Client: My target is a bacterial four-helix bundle protein. The site is a largely helical surface where acidic side chains lie among hydrophobic and neutral polar ones.

The target sequence: MTTNELKLRTKNFSILIINLVEKLPNSIAGKTIANQIIRSGTSVGANYRAVCRARSDREFISKMNIVLEEADETMFWLELIIDRKWFDINEVSNLLDEGNQLTAIFVSSLKTVNTRISNSKI

My starting nanobody: QVQLQESGGGLVQAGGSLRLSCTTSGFTFSSLILSWFRQAPGEEREFVGRIYGYLDVTRYADSVKGRFTISRDNAKNTFYLQMNSLKTEDTAVYYCAANGRYSPDQYWGQGTQVTVSS

Predicted complex (target, then binder):
């Protein structure tokens, strides 16, 4: 997967999150979770763009850890949404699967760079 | 070592029932995402259903919804596919596949044959 493909994929994930938020209930719980997941979910793509500008492996790791934190937080809010049964699972399964896939990609990317640093230690 | 082993396949008459098992080892069982796929001869592998172990939530392909049920036994590290009201179209090799939450690695069993006769 190219850098440009992942930029687009994370942007599309943000769009899926925004669409989900617009369907959340107008309750205290719905509004609170909406505010949280829209921030964290859109931050994945926003912070990934900063990863793409990293000038060193150390900067890459630092910025990618931020992306991973936002992805993991987004998945936590999505789990709460699913537990509340506000949606049929088929309405949110594509978002759930995409979130898991993106998070796996970020984990794999960090693992690759960490291995490279370990192999080249001075 | 991470391993998956399917069992419980066989010959069954249309309208009958069969339960497949997928025994796992080398995983953190409670967090697994476990999927069932099937493949008839000359066909692409087809999604059957999935359990998100960390959520205890299941999802099914439209072709099996209402007839197939995924369940698990945490004590035995085993997932099940209960297949009811079987049709000749359900004849295939059934595979289980698993990945940990946030893992890029997906692991596959060897498959078990299910044959539904008219």
């Amino acid at each position: 997967m190219t850098t440009n493909e992942l930029k687009l994929r994370t942007k599309n994930f943000s769009i899926l999150i925004i669409n989900l938020v617009e369907k959340l209930p107008n309750s205290i719980a719905g509004k609170t979770i909406a505010n949280q997941i829209i921030r964290s979910g859109t931050s994945v793509g926003a912070n990934y763009r900063a990863v793409c500008r990293a000038r060193s492996d150390r900067e890459f790791i630092s910025k990618m850890n931020i992306v991973l934190e936002e992805a993991d937080e987004t998945m936590f809010w999505l789990e709460l949404i699913i537990d509340r049964k506000w949606f049929d699972i088929n309405e949110v399964s594509n978002l759930l699967d995409e979130g898991n896939q993106l998070t796996a990609i970020f984990v794999s990317s960090l693992k690759t760079v960490n291995t490279r640093i370990s192999n080249s230690k001075i | 070592q991470v391993q998956l082993q399917e069992s419980g396949g066989g010959l069954v008459q249309a309208g009958g029932s069969l339960r497949l098992s997928c025994t796992t080892s080398g995983f953190t069982f409670s967090s697994l995402i476990l999927s069932w796929f099937r493949q008839a001869p000359g066909e692409e592998r087809e999604f059957v259903g999935r359990i998100y172990g960390y959520l205890d939530v299941t999802r099914y392909a439209d072709s099996v919804k209402g007839r197939f049920t995924i369940s698990r036994d945490n004590a035995k590290n085993t997932f099940y596919l209960q297949m009811n009201s079987l049709k000749t179209e359900d004849t295939a090799v059934y595979y289980c596949a698993a990945n940990g939450r946030y893992s890029p690695d997906q692991y596959w069993g060897q498959g078990t044959q299910v044959t539904v006769s008219s």

How do they meet?

Consultant: Through two binder loops. CDR2 lies over target I89, S93, L96 and D97, while CDR3 reaches target D72, M75 and A104, and both meet E79 and N100. Every structure here, like every gain, loss or tie, is computed rather than measured. Each round starts from the baseline, the best design so far.

Client: What do the binder mutations I33L and Y102Q do?

Consultant: By the model, they make binding far less likely. Binder Y102 hydrogen-bonds to target D72 and rests against M75, N100 and T103, whereas binder I33, in CDR1, only grazes target N100. The variant has no reliable placement, so its contacts are unknown. Glutamine probably cannot replace the ring's broad surface, though the two mutations are not tested apart.

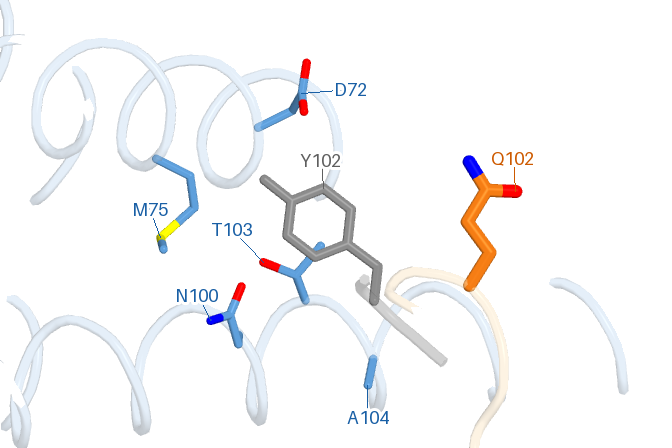
Y102Q near target D72, M75, N100 and T103, with the old side chain gray, the new one orange and target residues blue. Dashes in these pictures mark polar contacts in a single prediction; a bond that most other predictions lack is treated as absent in the text.

Client: What about I33V with Y54S?

Consultant: This pair is also predicted to be far less likely to bind. Binder Y54 starts with a hydrogen bond to target N100, and the model cannot position the variant with confidence. Serine keeps a hydroxyl but lacks tyrosine's bulk and reach, which may matter, as may I33V.

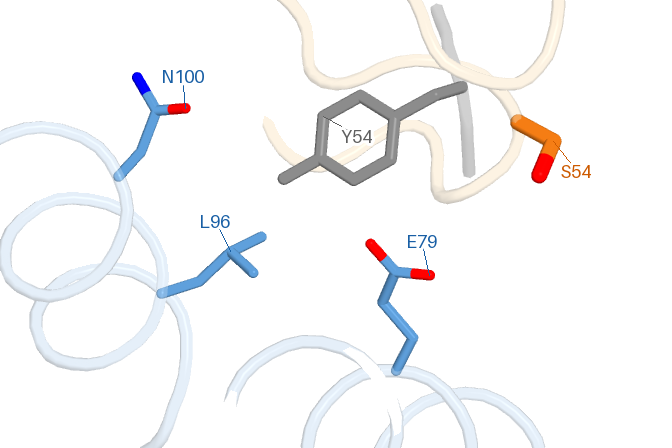
Y54S beside target E79, L96 and N100.

Client: And R59K with R101N?

Consultant: The modelled chance of binding drops sharply. In the baseline, binder R59 hydrogen-bonds to target S93, and binder R101 forms a salt bridge with target E79. No dependable complex emerges afterwards. Lysine preserves a positive charge and asparagine does not, so I suspect the bridge, without excluding R59K.

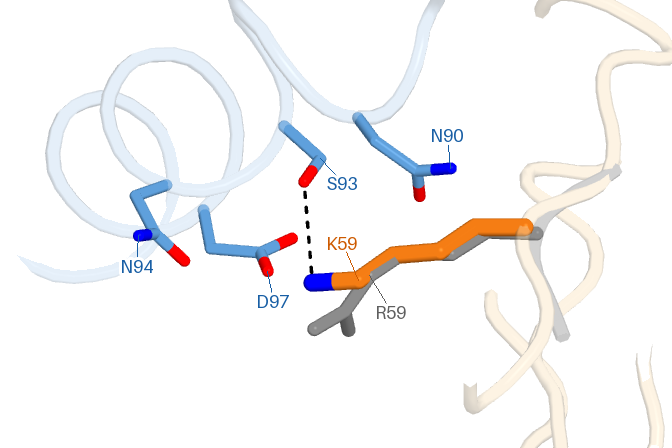
R59K with target N90, S93, N94 and D97.

Client: How do I33L and R101Y fare?

Consultant: The model finds binding much less likely and leaves the new arrangement uncertain. Tyrosine is large, but offers no positive charge to target E79. That plausibly matters more than altering binder I33's faint touch on target N100.

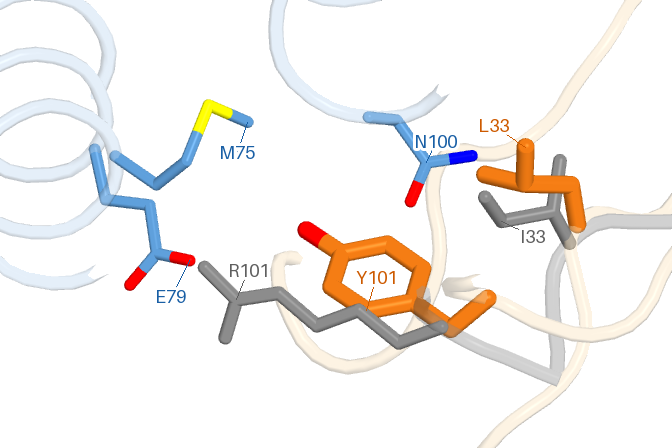
R101Y and I33L near target M75, E79 and N100.

Client: Suppose the round combines I33F, S103Y and P104E.

Consultant: That design is far less likely to bind, by the model. Binder P104 sits against target A104, which binder S103 just brushes, and the replacements cannot be placed reliably. Two added rings could crowd the interface, and glutamate brings negative charge toward an already acidic site.

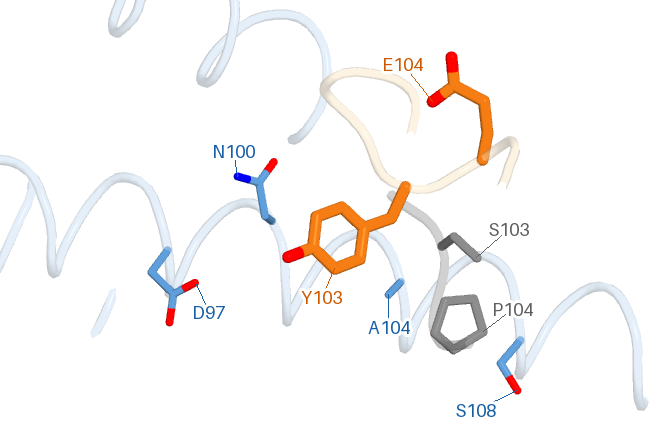
S103Y and P104E with target D97, N100, A104 and S108.

Client: What happens with R50N and R59Y?

Consultant: Binding becomes much less likely in the prediction. Binder R50 pairs with target D97, and binder R59 bonds to target S93. The variant gives no trustworthy contacts, but removing two positive charges beside an acidic surface is a reasonable explanation.

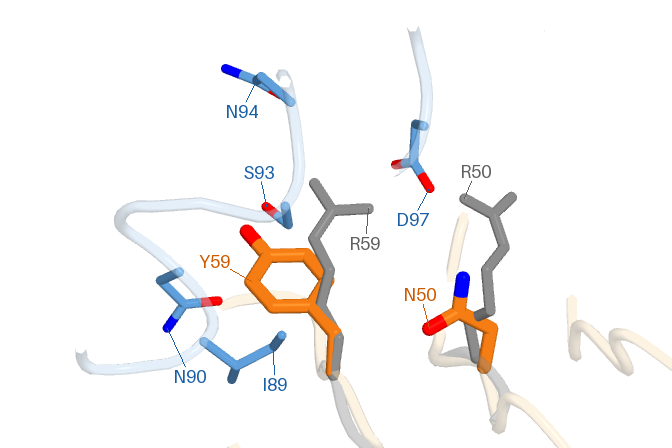
R50N and R59Y near target I89, S93 and D97.

Client: And T58N, R101K and Y102K together?

Consultant: They leave the design far less likely to bind, according to the model, with no settled orientation. Binder T58 hardly reaches target I89, and lysine at binder 101 could still pair with target E79. My suspicion falls on losing binder Y102's ring and hydroxyl, although this round does not isolate that.

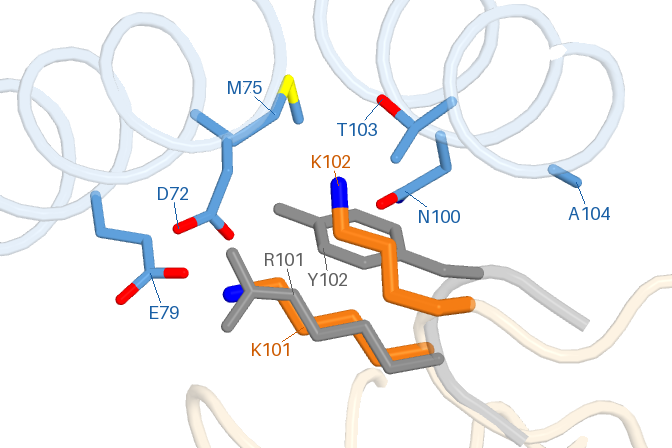
Y102K and R101K beside target D72, M75, E79 and N100.

Client: What comes of L55T with R101T?

Consultant: A large fall in the predicted likelihood of binding. Binder L55 lies against target E79 and L96, and binder R101 bridges to that same glutamate. The new geometry is unresolved, but two short, neutral threonines presumably give up both packing and charge pairing.

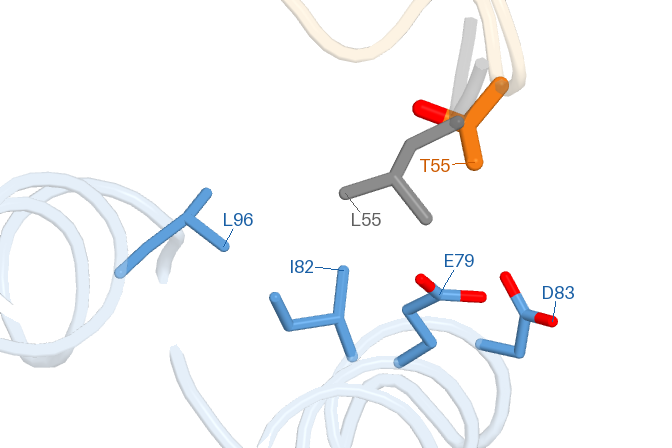
L55T among target E79, I82, D83 and L96.

Client: How about V57A with R101K?

Consultant: Binding is about as likely as before, by the model, so the starting design remains the baseline. Binder A57 still meets target I89, and binder K101 keeps the bridge to target E79, suggesting that lysine can stand in for arginine. Elsewhere, binder R59 gains a hydrogen bond to target N94, while binder P104 loses its packing against target A104.

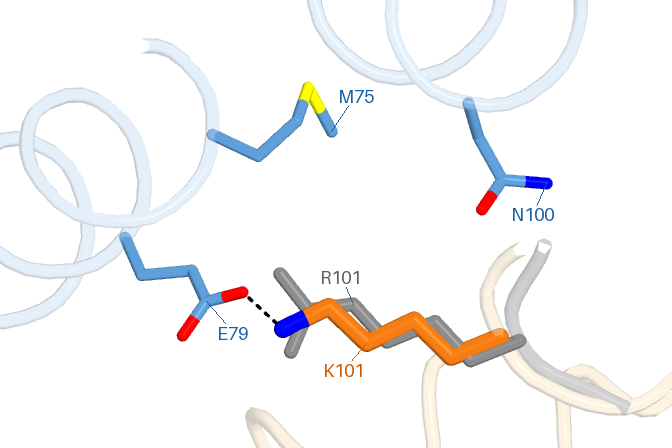
R101K with target M75, E79 and N100.

Client: And T58A with R101K?

Consultant: The model rates this design more likely to bind, and it becomes the baseline. Binder A58 skims target I89 just as threonine does, and binder K101 holds the bridge to target E79. Binder L55 picks up hydrophobic contact with target I82, which may help. Since R101K also appears in the preceding tie, lysine is no guarantee of a gain, and its partner mutation seems to matter.

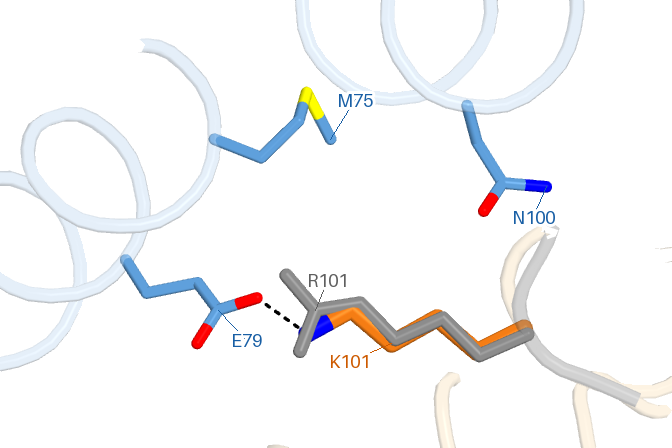
R101K shown against target M75, E79 and N100.

Client: What do G53V and D56N do on that baseline?

Consultant: They make binding more likely in the model, and both carry forward. Neither binder position touches the target steadily, before or after, and binder L55 loses its contact with target I82, so the contacts do not explain the gain. Valine might restrict the loop's flexibility, or removing aspartate might ease repulsion from the acidic site.

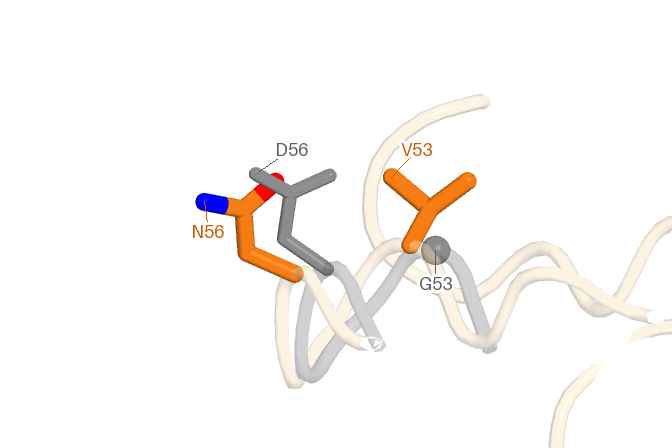
G53V and D56N, with no target residue close enough to be drawn.

Client: What about Y52R and R59L?

Consultant: Predicted binding is far less likely. Binder Y52 covers target L96 and D97 and hydrogen-bonds to the latter. In this baseline, binder R59 touches target I89, bonds to S93 and forms a salt bridge with D97. The variant finds no convincing fit. Arginine may pack poorly where the ring sits, and leucine cannot supply the polar bonds.

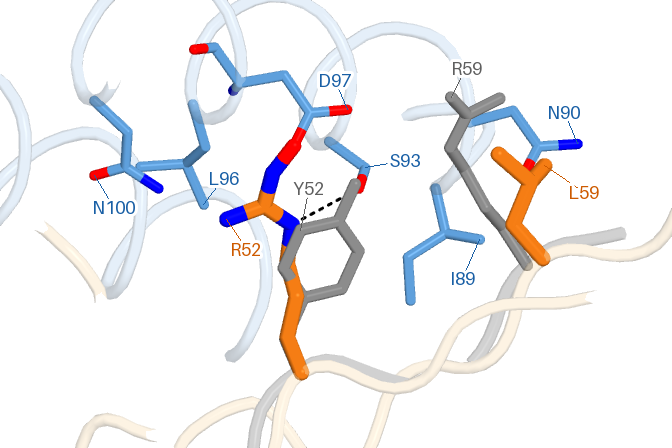
Y52R and R59L near target I89, S93, L96 and D97.

Client: How does a round of L55R, V57P and K101G turn out?

Consultant: Much less likely to bind, the model says, and without a credible placement. Binder L55 and V57 provide packing on target L96 and I89 respectively, and binder K101 pairs with target E79. Glycine cannot make that bridge, proline may distort CDR2, and the added arginine apparently does not compensate.

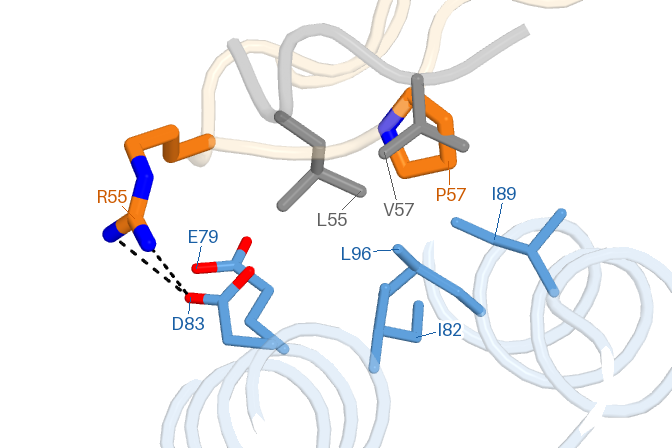
L55R and V57P with target E79, I82, I89 and L96.

Client: And K101V with P104G?

Consultant: The computed prospects of binding fall steeply. The new contacts are uncertain, but valine has no charge for target E79, and glycine has no side chain to lay against target A104. Trading proline for glycine could also loosen CDR3.

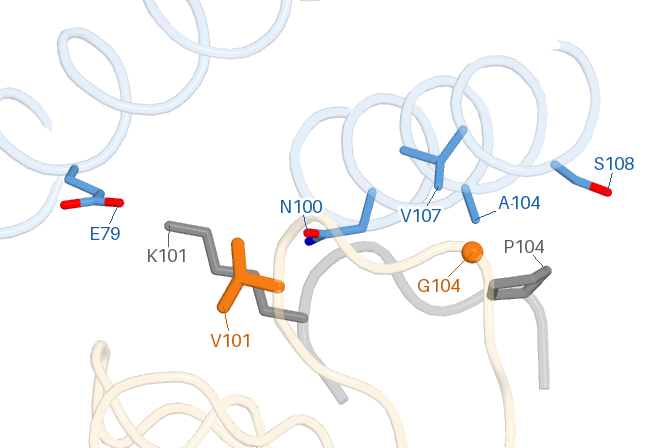
K101V and P104G beside target E79, N100 and A104.

Client: What is the effect of V57A, N99K and P104L?

Consultant: By the model, the likelihood of binding is essentially unchanged, so the baseline stays. Binder N99 has no steady target contact, whereas K99 hydrogen-bonds to target N100, and binder L104 takes over proline's packing on target A104. However, binder A57 scarcely reaches target I89, and binder Y54 loses its bond to target N100. Gains and losses may cancel.

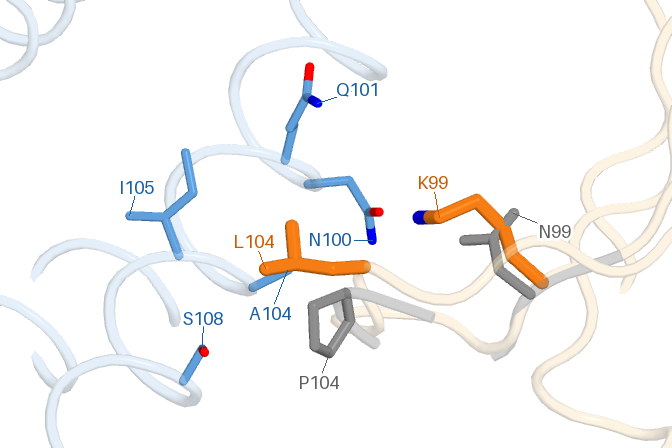
N99K and P104L near target N100, A104 and I105.

Client: And L34G, N99K and P104L?

Consultant: This combination is more likely to bind in the prediction, and all three mutations join the baseline. Binder K99 again bonds to target N100, and binder L104 now spans target A104 and I105, a hydrophobic patch suited to leucine. Binder L55 exchanges target L96 for I82, and binder Y54 again gives up its hydrogen bond. Unlike the preceding round, this one keeps binder V57 and changes binder L34, so either could account for the difference. Position 34 has no steady target contact as leucine or glycine, so any effect there is probably indirect.

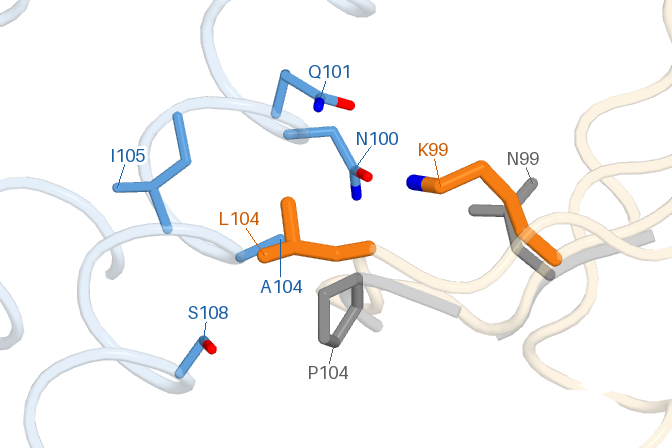
N99K and P104L with target N100, Q101, A104 and I105.

Client: What do Y52F, R59M and L104F give?

Consultant: A design far less likely to bind, by the model, with no reliable complex. Phenylalanine lacks the hydroxyl that binder Y52 offers target D97, and methionine cannot reproduce binder R59's bond to target S93. Those polar losses may be responsible, though a ring at binder 104 could also fit poorly on target A104 and I105.

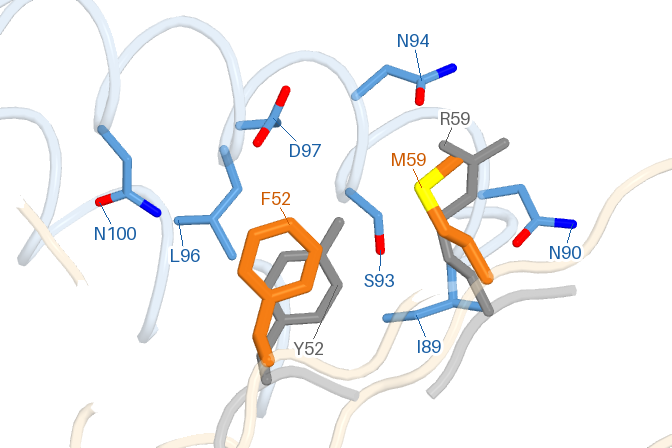
Y52F and R59M beside target I89, S93, L96 and D97.

Client: Which design comes out best overall?

Consultant: The one carrying L34G, G53V, D56N, T58A, N99K, R101K and P104L. The model finds it far more likely to bind than the starting nanobody and is confident about its interface.

Its sequence: QVQLQESGGGLVQAGGSLRLSCTTSGFTFSSLIGSWFRQAPGEEREFVGRIYVYLNVARYADSVKGRFTISRDNAKNTFYLQMNSLKTEDTAVYYCAAKGKYSLDQYWGQGTQVTVSS

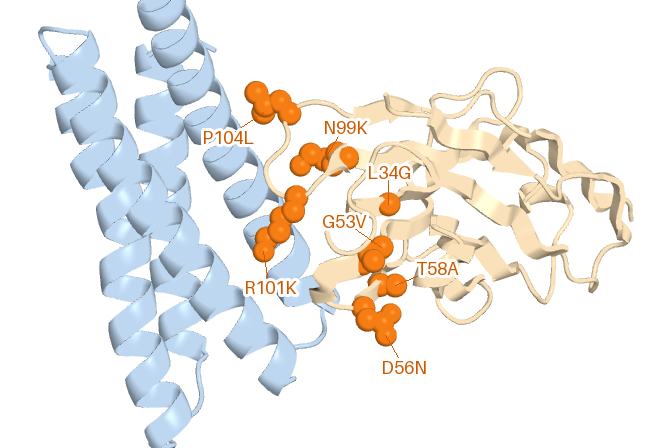
The whole final complex, with the target pale blue, the binder pale orange and side chains that differ from the start as orange spheres.

Client: So what does this target want from a binder?

Consultant: The predictions favor positive side chains facing its acids: binder R50 at target D97, and lysine or arginine at binder 101 for target E79. They also favor tyrosines that both pack and hydrogen-bond, with binder Y52 at target L96 and D97, and binder Y102 across target D72, M75, N100 and T103. Long hydrogen-bond donors, binder R59 and K99, serve target S93 and N100.

Around these, the preferred design sets binder Y54 against target E79 and uses aliphatic side chains for the hydrophobic patches: binder L55 on target I82, binder V57 on target I89, and binder L104 on target A104 and I105.

The predictions argue against removing the charge at binder 101 or replacing binder Y52, R59 or Y102, since every such variant fares far worse. Because the mutations always come in groups, these are inferences about each position, and the firmest support is for the combination as a whole.